Student: The target is the H15 domain of histone H1 from Euphorbia esula: SHPSFFEMISDAISTLKERTGSSQYAINKFVEDKHKQLPSNFRKLLLFHLKKLVASGKLVKVKNSFKLPS

The starting antibody Fv, numbered sequentially along each chain, is: VH: QVQLVESGGGVVRPGRSLRLSCAASGFTFSSYDMNWVRQAPGKGLEWVAYIEYDGSYKYYRDSVKGRFTISRDDSKNTLYLQMNSLRTEDTAVYYCAREPSLRHRKDWGSYAFDVWGLGTTVTVSS VL: DIVMTQSPLSLSVTPGEPASISCRSSQSDLDDNGDIFIDWYLQKPGHSPQLLIYLADSRASGVPDRFSGSGSGTEYTLKISRVEAEDVGVYYCMQQLYLPPTFGQGTKLEIK

This is the structural model for those sequences.
């Protein structure tokens, strides 16, 4: 098992603490650095989750970066 | 064995109400978001409603908003669809379908409607 | 709402021959130009739908490798490398990235 995508994304954003949010690349890199056994389609899964979390209001996209809602 | 079984369909006149149930077994119901999808006779699939694993968020197609209410009772492993003010265009087979939770899924696998129920038929006619 | 358009709406295939079904999503004001990530379902005659492909190209558990998905952006394709009698039914693409989730009209596959 692993943390959920929401938990992994939240951890990345919270840890990176960038004023304008974290880029897709930065979130990918953070999660890939922290977790060693990721599926070959991980980057696609992550992008899907980023988009769906934004579409459902659980994440905020500002330009090309993501941040947690207030 | 993973299974979803719907019940509660029937024949009713326009303006009446029905409550559909979807009984889940063989998996951890509280780890899944749930959907209702319907199919009118001879027609394609049409999404109806969605509820998150913890019940905190619900969403409806526009044509049923205000008339239908999706709910879940995790103690009974059951999903519900309360259908009020039924119209002839609501006539369809209604399926429940599970979806791995957007915020709670902790394993690798499918990220779509991976298990569907058997369907229950709702006919609204005068 | 995002409209999913399938083509063709029906096809008749000789057993052992390939089949190809396309699915195109409409653009709305919801996305900045990325992939829509569609899913594919098969509804066999008299049965409920079953998942074949998710995230455009990932096969669901138990789905034979003769089924493959591809595509990006707004254009997606399901291919069956060698059609078998058990593949008869109606194929649906679906996007579930944006609310409300939407299905294509369906493509009926028949055996010649």
């Amino acid at each position: 098992s692993h943390p959920s995508f929401f938990e992994m994304i939240s951890d990345a954003i919270s840890t990176l603490k960038e004023r304008t949010g974290s880029s897709q690349y930065a979130i990918n890199k953070f999660v890939e650095d922290k977790h060693k056994q990721l599926p070959s389609n991980f980057r696609k899964l992550l992008l899907f989750h980023l988009k769906k979390l934004v579409a459902s209001g659980k994440l905020v996209k500002v330009k090309n970066s993501f941040k947690l809602p207030s | 064995q993973v299974q979803l079984v719907e019940s509660g369909g029937g024949v009713v006149r326009p303006g009446r109400s029905l409550r559909l149930s979807c009984a889940a077994s063989g998996f951890t119901f509280s780890s899944y978001d749930m959907n209702w999808v319907r199919q009118a006779p001879g027609k394609g699939l049409e999404w109806v409603a969605y509820i998150e694993y913890d019940g905190s968020y619900k969403y409806y197609r526009d044509s049923v908003k205000g008339r239908f209410t999706i709910s879940r009772d995790d103690s009974k492993n059951t999903l519900y669809l309360q259908m009020n003010s039924l119209r002839t265009e609501d006539t369809a087979v209604y399926y429940c379908a599970r979806e791995p939770s957007l915020r709670h899924r902790k394993d690798w696998g499918s990220y779509a409607f991976d298990v569907w129920g058997l369907g229950t038929t709702v006919t609204v006619s005068s | 709402d995002i409209v999913m358009t399938q083509s063709p709406l029906s096809l008749s295939v000789t057993p052992g021959e390939p089949a190809s079904i396309s699915c195109r999503s409409s653009q709305s004001d919801l996305d900045d130009n990325g992939d829509i990530f569609i899913d594919w379902y098969l509804q066999k005659p008299g049965h409920s739908p079953q998942l074949l492909i998710y995230l455009a190209d990932s096969r669901a558990s138990g789905v034979p490798d003769r089924f493959s998905g591809s595509g990006s952006g707004t254009e997606y394709t399901l291919k069956i490398s060698r059609v078998e009698a058990e593949d008869v039914g109606v194929y649906y693409c679906m996007q579930q990235l944006y609310l409300p989730p939407t299905f294509g009209q369906g493509t009926k596959l028949e055996i010649k």

Tutor: All structures and binding outcomes here are computational predictions, and none has been measured.

Student: The first round pairs heavy R103F with heavy K106G in CDR-H3. R103 makes a backbone hydrogen bond to target S4 and lies against F6 and the like-charged K58. K106 has a backbone bond with target H2 and a salt bridge to E7. What do these replacements do to affinity?

Tutor: They raise predicted affinity, and this becomes the working design. F103 still meets target F6 and K58, and G106 keeps the H2 bond. Heavy R105 takes over the E7 bridge, while heavy L102 gains a backbone bond with target F6. Less repulsion or a more flexible loop could be responsible, but this round cannot separate them.

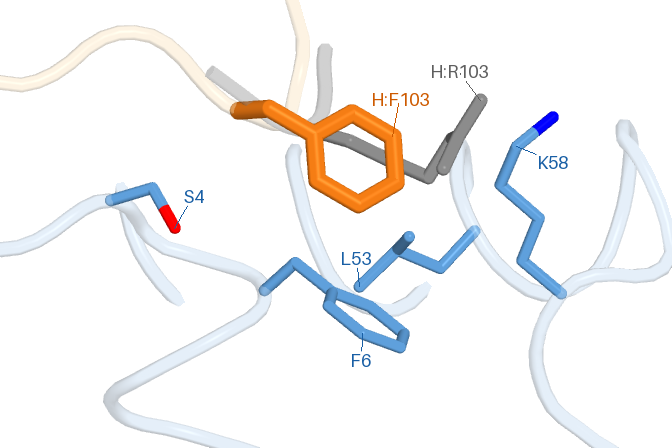
Heavy R103F, with the old side chain gray, the new one orange, and target S4, F6, L53 and K58 blue. Dashes in these pictures mark polar contacts in a single prediction; the text goes by what most predictions agree on, which may be fewer bonds.

Student: Heavy R105 now rests on target P3 and S4 and pairs with E7. Give me a call on heavy R105P: keep, cut, or indifferent?

Tutor: Cut; predicted binding is far worse. No reliable bound arrangement emerges, so there are no new contacts to read. Proline removes the charge, but it also restricts the backbone and lacks an amide hydrogen, which may distort the loop.

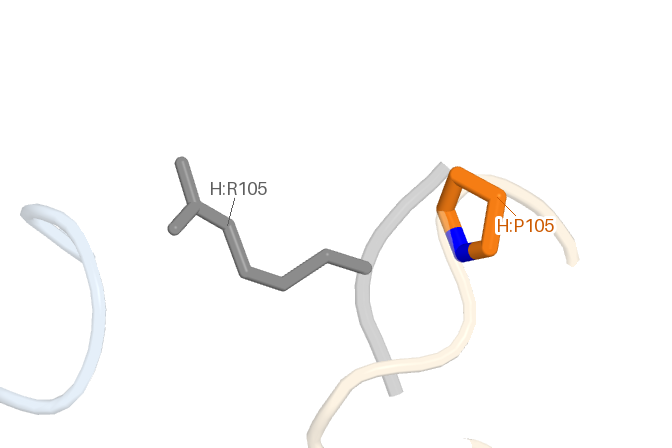
Heavy R105P, with the old binder laid onto the new pose and no target residue close enough to draw.

Student: Light N33, in CDR-L1, has no consistent contact with the target. Is light N33D good or bad for binding?

Tutor: Neither, by prediction, so N33 stays. The aspartate touches target L47, and light D31 gains contacts with L47 and K51, while light D29 loses K51 and light Y98 loses A55. The contacts seem to be redistributed without a net benefit.

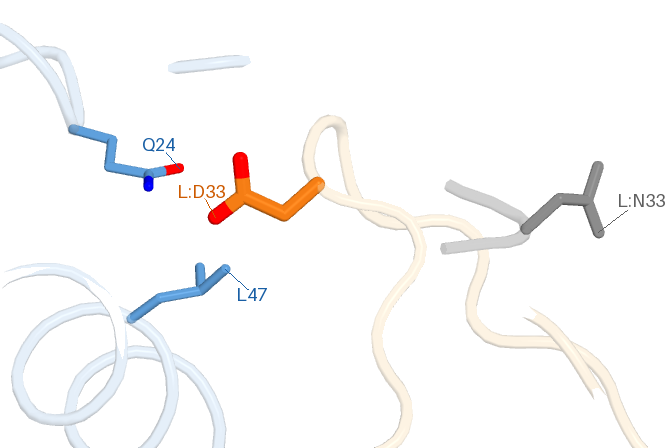
Light N33D near target Q24 and L47, with the old binder laid onto the new pose.

Student: Heavy W108, in CDR-H3, sits among target H2, F5, L38, P39, F42 and L45. What does heavy W108L do to affinity?

Tutor: It sharply reduces predicted affinity, and the antibody can no longer be placed with confidence. Leucine is hydrophobic too, but it is probably too small to span this broad, mostly nonpolar patch as tryptophan's fused rings do.

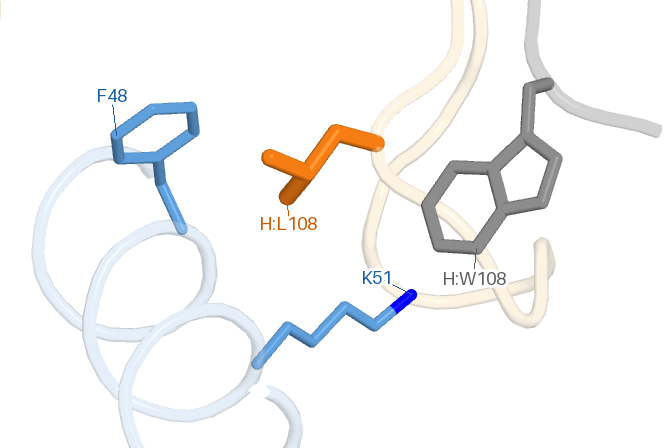
Heavy W108L near target F48 and K51, with the old binder superimposed on the new pose.

Student: Light L55, in CDR-L2, touches target K44, L45 and F48, and light Q96, in CDR-L3, hydrogen-bonds to K52. Keep or cut light L55F with light Q96E?

Tutor: Indifferent; computed binding is flat, and neither is carried forward. F55 lies against target L45, F48 and H49. E96 touches F48 and retains only the backbone bond to K52, while heavy E99 loses its salt bridge to that lysine. Both replacements may be tolerated, or their effects may cancel.

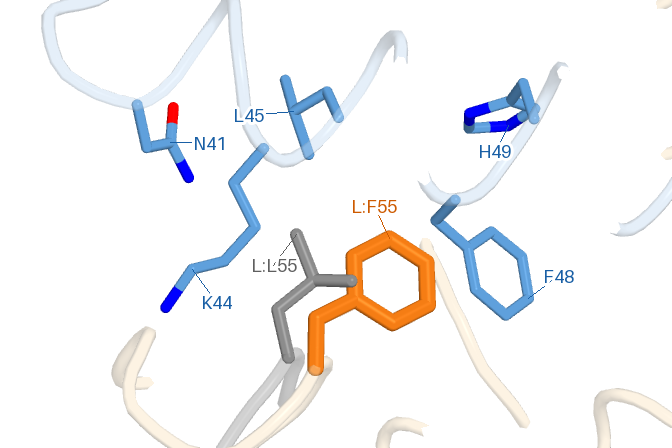
Light L55F with target N41, K44, L45, F48 and H49.

Student: Heavy D107, in CDR-H3, makes a backbone hydrogen bond to target H2. Good or bad for binding: heavy D107L?

Tutor: Probably bad, though the prediction is uncertain, and D107 stays. Leucine only grazes target S1 and H2, and the hydrogen bond is gone. A greasy side chain may find little to bury itself against at this polar end of the target.

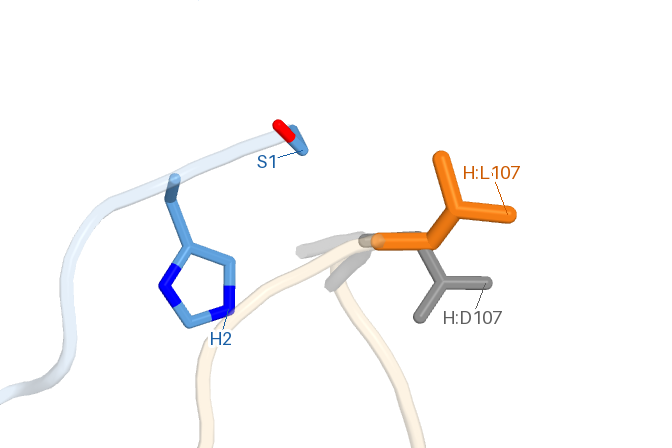
Heavy D107L with target S1 and H2.

Student: Heavy H104, in the same loop, only brushes target H2, P3 and S4. How does heavy H104G affect affinity?

Tutor: It raises predicted affinity, and G104 joins the working design. Glycine itself hardly meets target S4, but heavy L102 gains a backbone bond with F5 and light D32 a salt bridge with K61, although light Q96 loses its backbone bond to K52. Removing the side chain plausibly lets the loop settle more comfortably against the target.

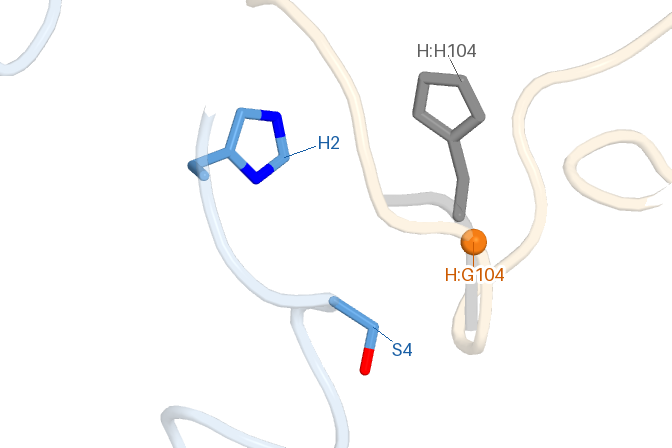
Heavy H104G with target H2 and S4.

Student: Heavy W108 covers the patch around target F5, L38 and F42, while light S58, in CDR-L2, hydrogen-bonds to N41. What is your call on heavy W108T with light S58L?

Tutor: Cut; modelled binding worsens. T108 makes no lasting contact, L58 touches target N41 without the hydrogen bond, and heavy L102 loses its backbone bonds with F5 and F6. Losing tryptophan is a likely cause, given W108L, but the light replacement may contribute.

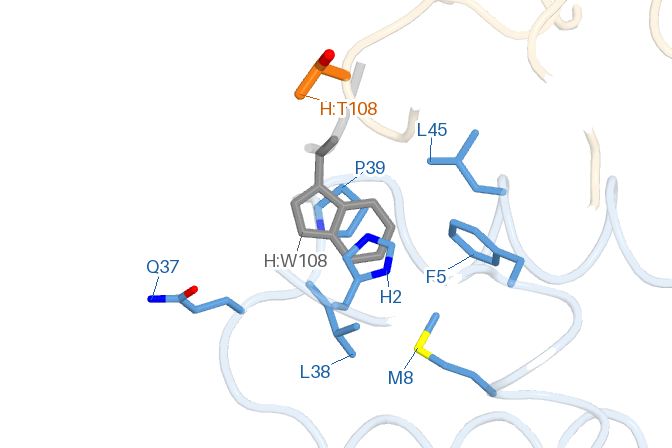
Heavy W108T with target H2, F5, M8, Q37, L38, P39 and L45.

Student: With G104 beside it, heavy R105 still touches target P3 and pairs with E7. Is heavy R105P good or bad in this setting?

Tutor: Bad, with a large predicted loss and again no dependable complex. The extra glycine next door apparently cannot make up for what proline does to this part of the loop.

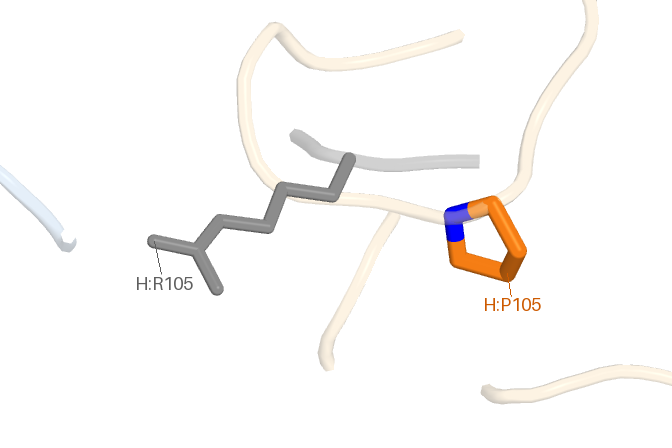
Heavy R105P, with the old binder superimposed on the new pose and no target residue within drawing range.

Student: Light Q96 rests against target F48 and hydrogen-bonds to K52. What does light Q96D do to affinity?

Tutor: It greatly reduces expected affinity, leaving no convincing pose. An acid near a lysine sounds attractive, but aspartate is a carbon shorter than glutamine. Since glutamate is tolerated alongside light L55F, reach may matter more here than charge.

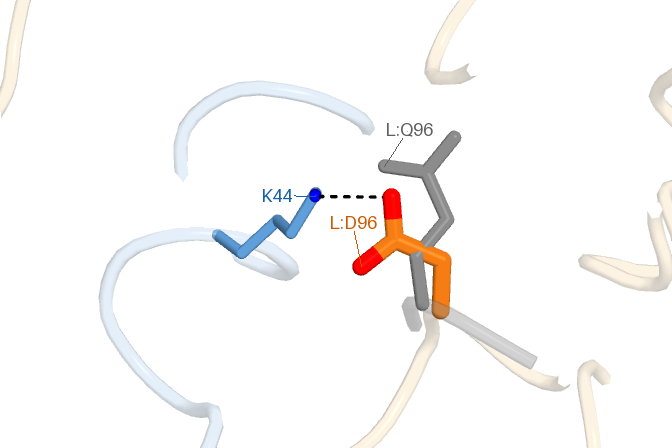
Light Q96D near target K44, with the old binder laid onto the new pose.

Student: Light D35, in CDR-L1, makes only glancing contact with target K51. Keep, cut, or indifferent on light D35Y?

Tutor: Cut; predicted binding worsens. Tyrosine reaches target L47, and light D32 gains contacts with K51, but heavy L102 loses its F5 bond and heavy R105 its E7 bridge. The bulky ring may shift the whole antibody, and losing negative charge near a lysine-rich surface may also cost something.

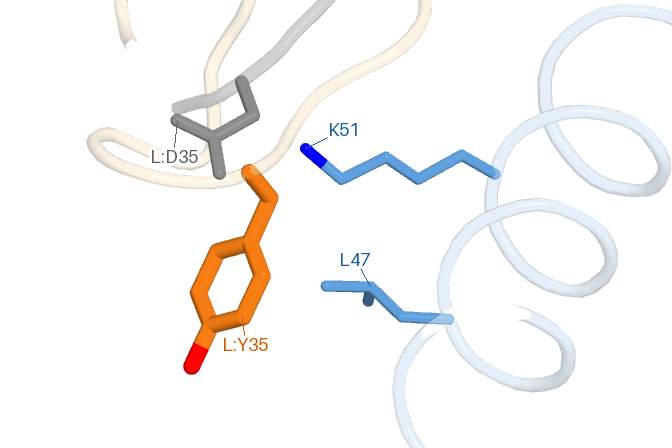
Light D35Y with target L47 and K51.

Student: Back to heavy R105, with its contact to target P3 and its bridge to E7. Good or bad: heavy R105Q?

Tutor: Neither good nor bad in the predictions, so arginine stays. Glutamine only skims target S1 through S4. Light D31 gains a salt bridge with target K51 as light D32 loses its own with K61. The E7 bridge looks dispensable, which suggests that proline's problem lies in the backbone.

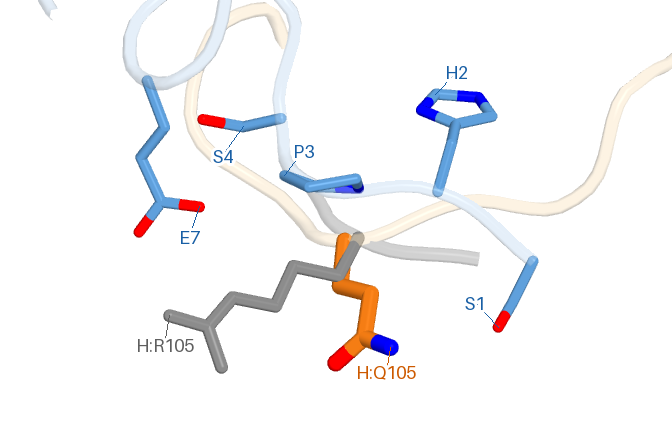
Heavy R105Q with target S1, H2, P3, S4 and E7.

Student: Heavy G104 scarcely reaches target S4. What happens to affinity with heavy G104L?

Tutor: It is predicted to fall. Leucine only brushes target P3, S4 and F5. Heavy L102 loses its F5 bond, and heavy W108 gains target M8 but loses F42. A side chain here seems to displace the loop without making useful contacts of its own.

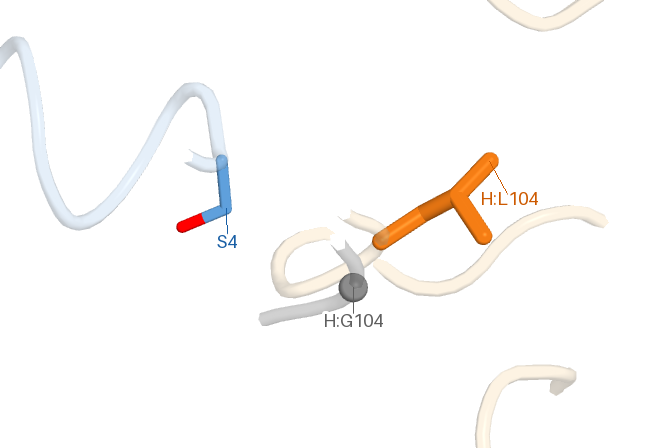
Heavy G104L with target S4.

Student: Heavy F103 lies against target F6 and K58. Give me a call on heavy F103R, which restores the starting residue.

Tutor: Keep; computed binding improves, and R103 enters the working design. Arginine touches the same residues despite the like charge of K58. Heavy R105 moves from target P3 and E7 to S1 and H2, heavy D107 gains a backbone bond to H2, and heavy L102 loses its F5 bond. A better fit at the target's N-terminus may explain the gain. It also suggests that K106G drives the first round's improvement, though position 104 differs between the comparisons.

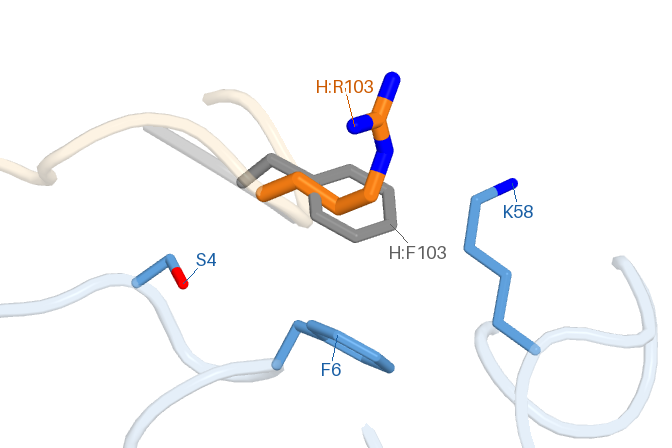
Heavy F103R with target S4, F6 and K58.

Student: Heavy W108 now contacts target H2, F5, L38, P39 and F42. Is heavy W108F good or bad for binding?

Tutor: Bad, by a wide predicted margin, with no trustworthy placement on the target. Being aromatic is apparently not enough. The patch probably needs the larger surface and particular shape of tryptophan.

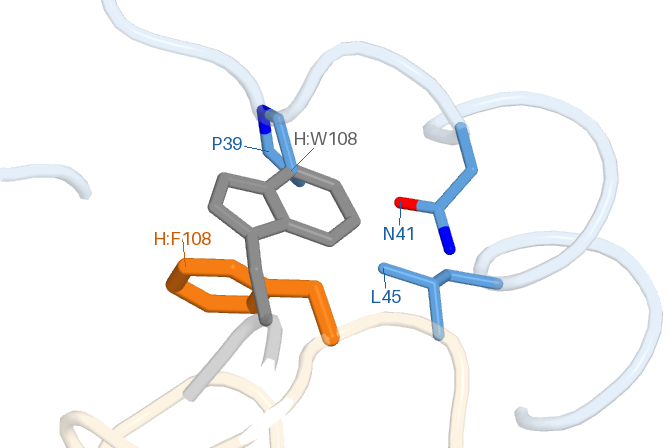
Heavy W108F near target P39, N41 and L45, with the old binder laid onto the new pose.

Student: With R103 back, heavy G104 still just grazes target S4. What does heavy G104H do to affinity?

Tutor: It reduces predicted affinity greatly. Histidine makes only faint contact with target H2 through F5. Heavy R105 regains the E7 bridge, but heavy L102 leaves target K52 and heavy R103 leaves K58. As with leucine, bulk here seems to push its neighbors out of place, or the turn may need backbone angles that suit glycine.

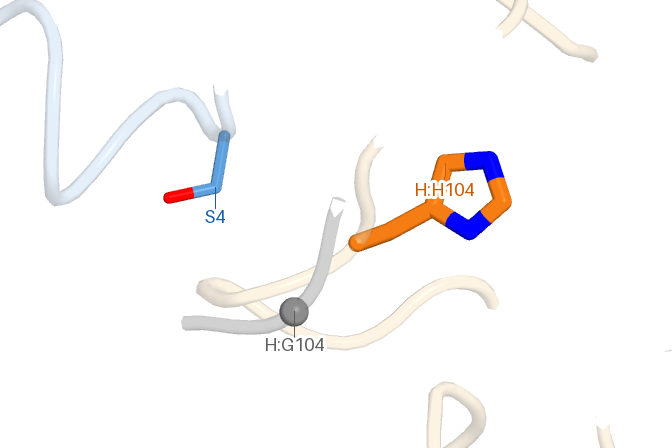
Heavy G104H with target S4.

Student: Heavy G106 shares a backbone hydrogen bond with target H2, and light D31, in CDR-L1, touches K61. Keep or cut heavy G106Y with light D31V?

Tutor: Cut; expected binding is much worse, and the pose is too uncertain to interpret. Tyrosine might crowd the heavy loop, and valine removes an acid beside a target lysine. Neither is tried alone, so the blame cannot be divided.

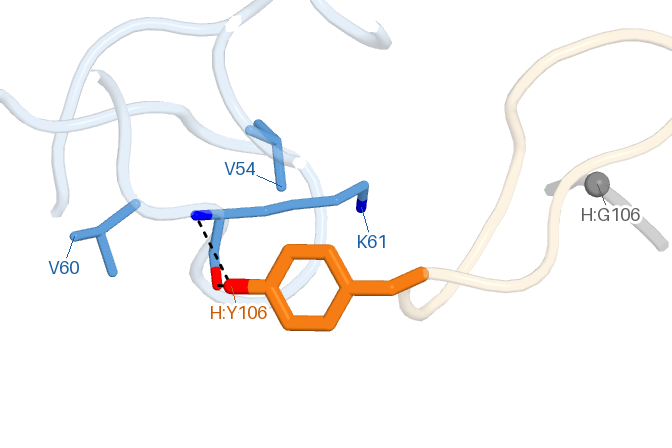
Heavy G106Y near target V54, V60 and K61, with the old binder superimposed on the new pose.

Student: Heavy L102, in CDR-H3, bonds to the backbone of target F6 and leans on K52 and L53. Light L97, in CDR-L3, covers F48, K51 and K52. Good or bad: heavy L102M with light L97D?

Tutor: Bad; the predicted loss is large. M102 keeps those contacts and adds target H49. D97 forms a salt bridge with K51 but gives up F48 and K52, and heavy G106 loses its H2 bond. New heavy-chain hydrogen bonds to target A55 and S56 do not compensate. Putting a charge where leucine covers a nonpolar surface is the likelier cause, though methionine may share in it.

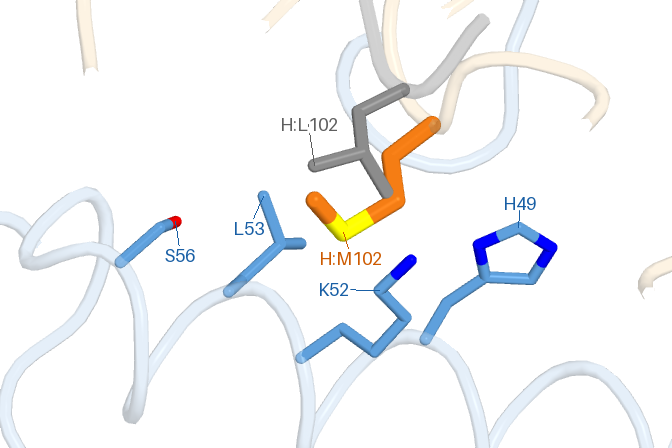
Heavy L102M with target H49, K52, L53 and S56.

Student: Heavy R105 now hydrogen-bonds to target S1 and rests on H2. How does heavy R105T affect affinity?

Tutor: It leaves predicted affinity about the same, so R105 stays. Threonine only skims target S1, H2 and S4. Heavy Y111 gains a hydrogen bond to H2 as heavy D107 loses one, and light D32 loses its K61 bridge. Like glutamine, threonine suggests that this position does not need a positive charge.

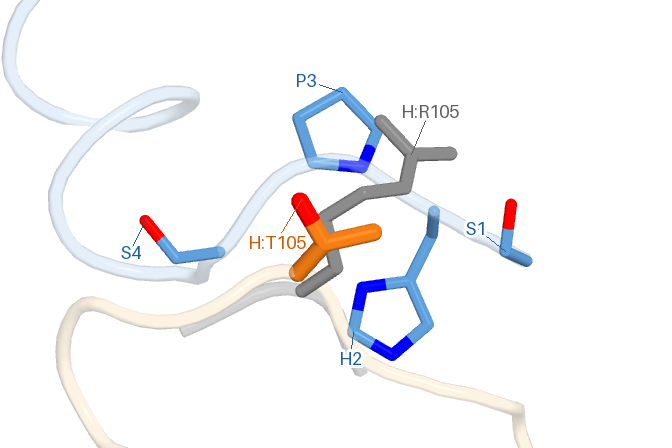
Heavy R105T with target S1, H2, P3 and S4.

Student: Which design ranks highest overall?

Tutor: The working design after heavy F103R, which is predicted to bind far better than the start and has a confidently modelled interface. It differs from the start only by heavy H104G and K106G: VH: QVQLVESGGGVVRPGRSLRLSCAASGFTFSSYDMNWVRQAPGKGLEWVAYIEYDGSYKYYRDSVKGRFTISRDDSKNTLYLQMNSLRTEDTAVYYCAREPSLRGRGDWGSYAFDVWGLGTTVTVSS VL: DIVMTQSPLSLSVTPGEPASISCRSSQSDLDDNGDIFIDWYLQKPGHSPQLLIYLADSRASGVPDRFSGSGSGTEYTLKISRVEAEDVGVYYCMQQLYLPPTFGQGTKLEIK

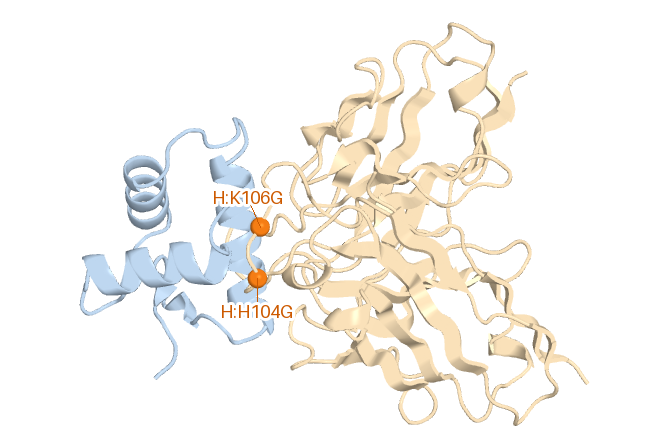
The whole final complex, with the target pale blue, the binder pale orange and the side chains that differ from the start as orange spheres.

Student: So what does this target want from a binder?

Tutor: The predictions favor tryptophan at heavy 108, covering target F5, L38, P39 and F42, with glycines at heavy 104 and 106 in a loop that hydrogen-bonds through its backbone to H2 and F6. In that setting, arginine outranks phenylalanine at heavy 103. Heavy 105 accepts arginine, glutamine or threonine, and heavy 107 probably prefers aspartate to leucine.

Along the helical stretch from target K44 to L53, the favored design places nonpolar side chains at heavy L102 and light F37, L55 and L97, with light Q96 long enough to hydrogen-bond to K52. Around them, acids meet the target's lysines: heavy E52 with K58, heavy E99 with K52, light D29 with K51, light D32 with K61 and light D57 with K44. Those acids are never replaced, so their value is inferred from the modelled structure.

The predictions argue against shrinking heavy 108, adding bulk at heavy 104, or placing proline at heavy 105, aspartate at light 96 or tyrosine at light 35. Less directly, they caution against trading nonpolar contact with target F48 for another salt bridge.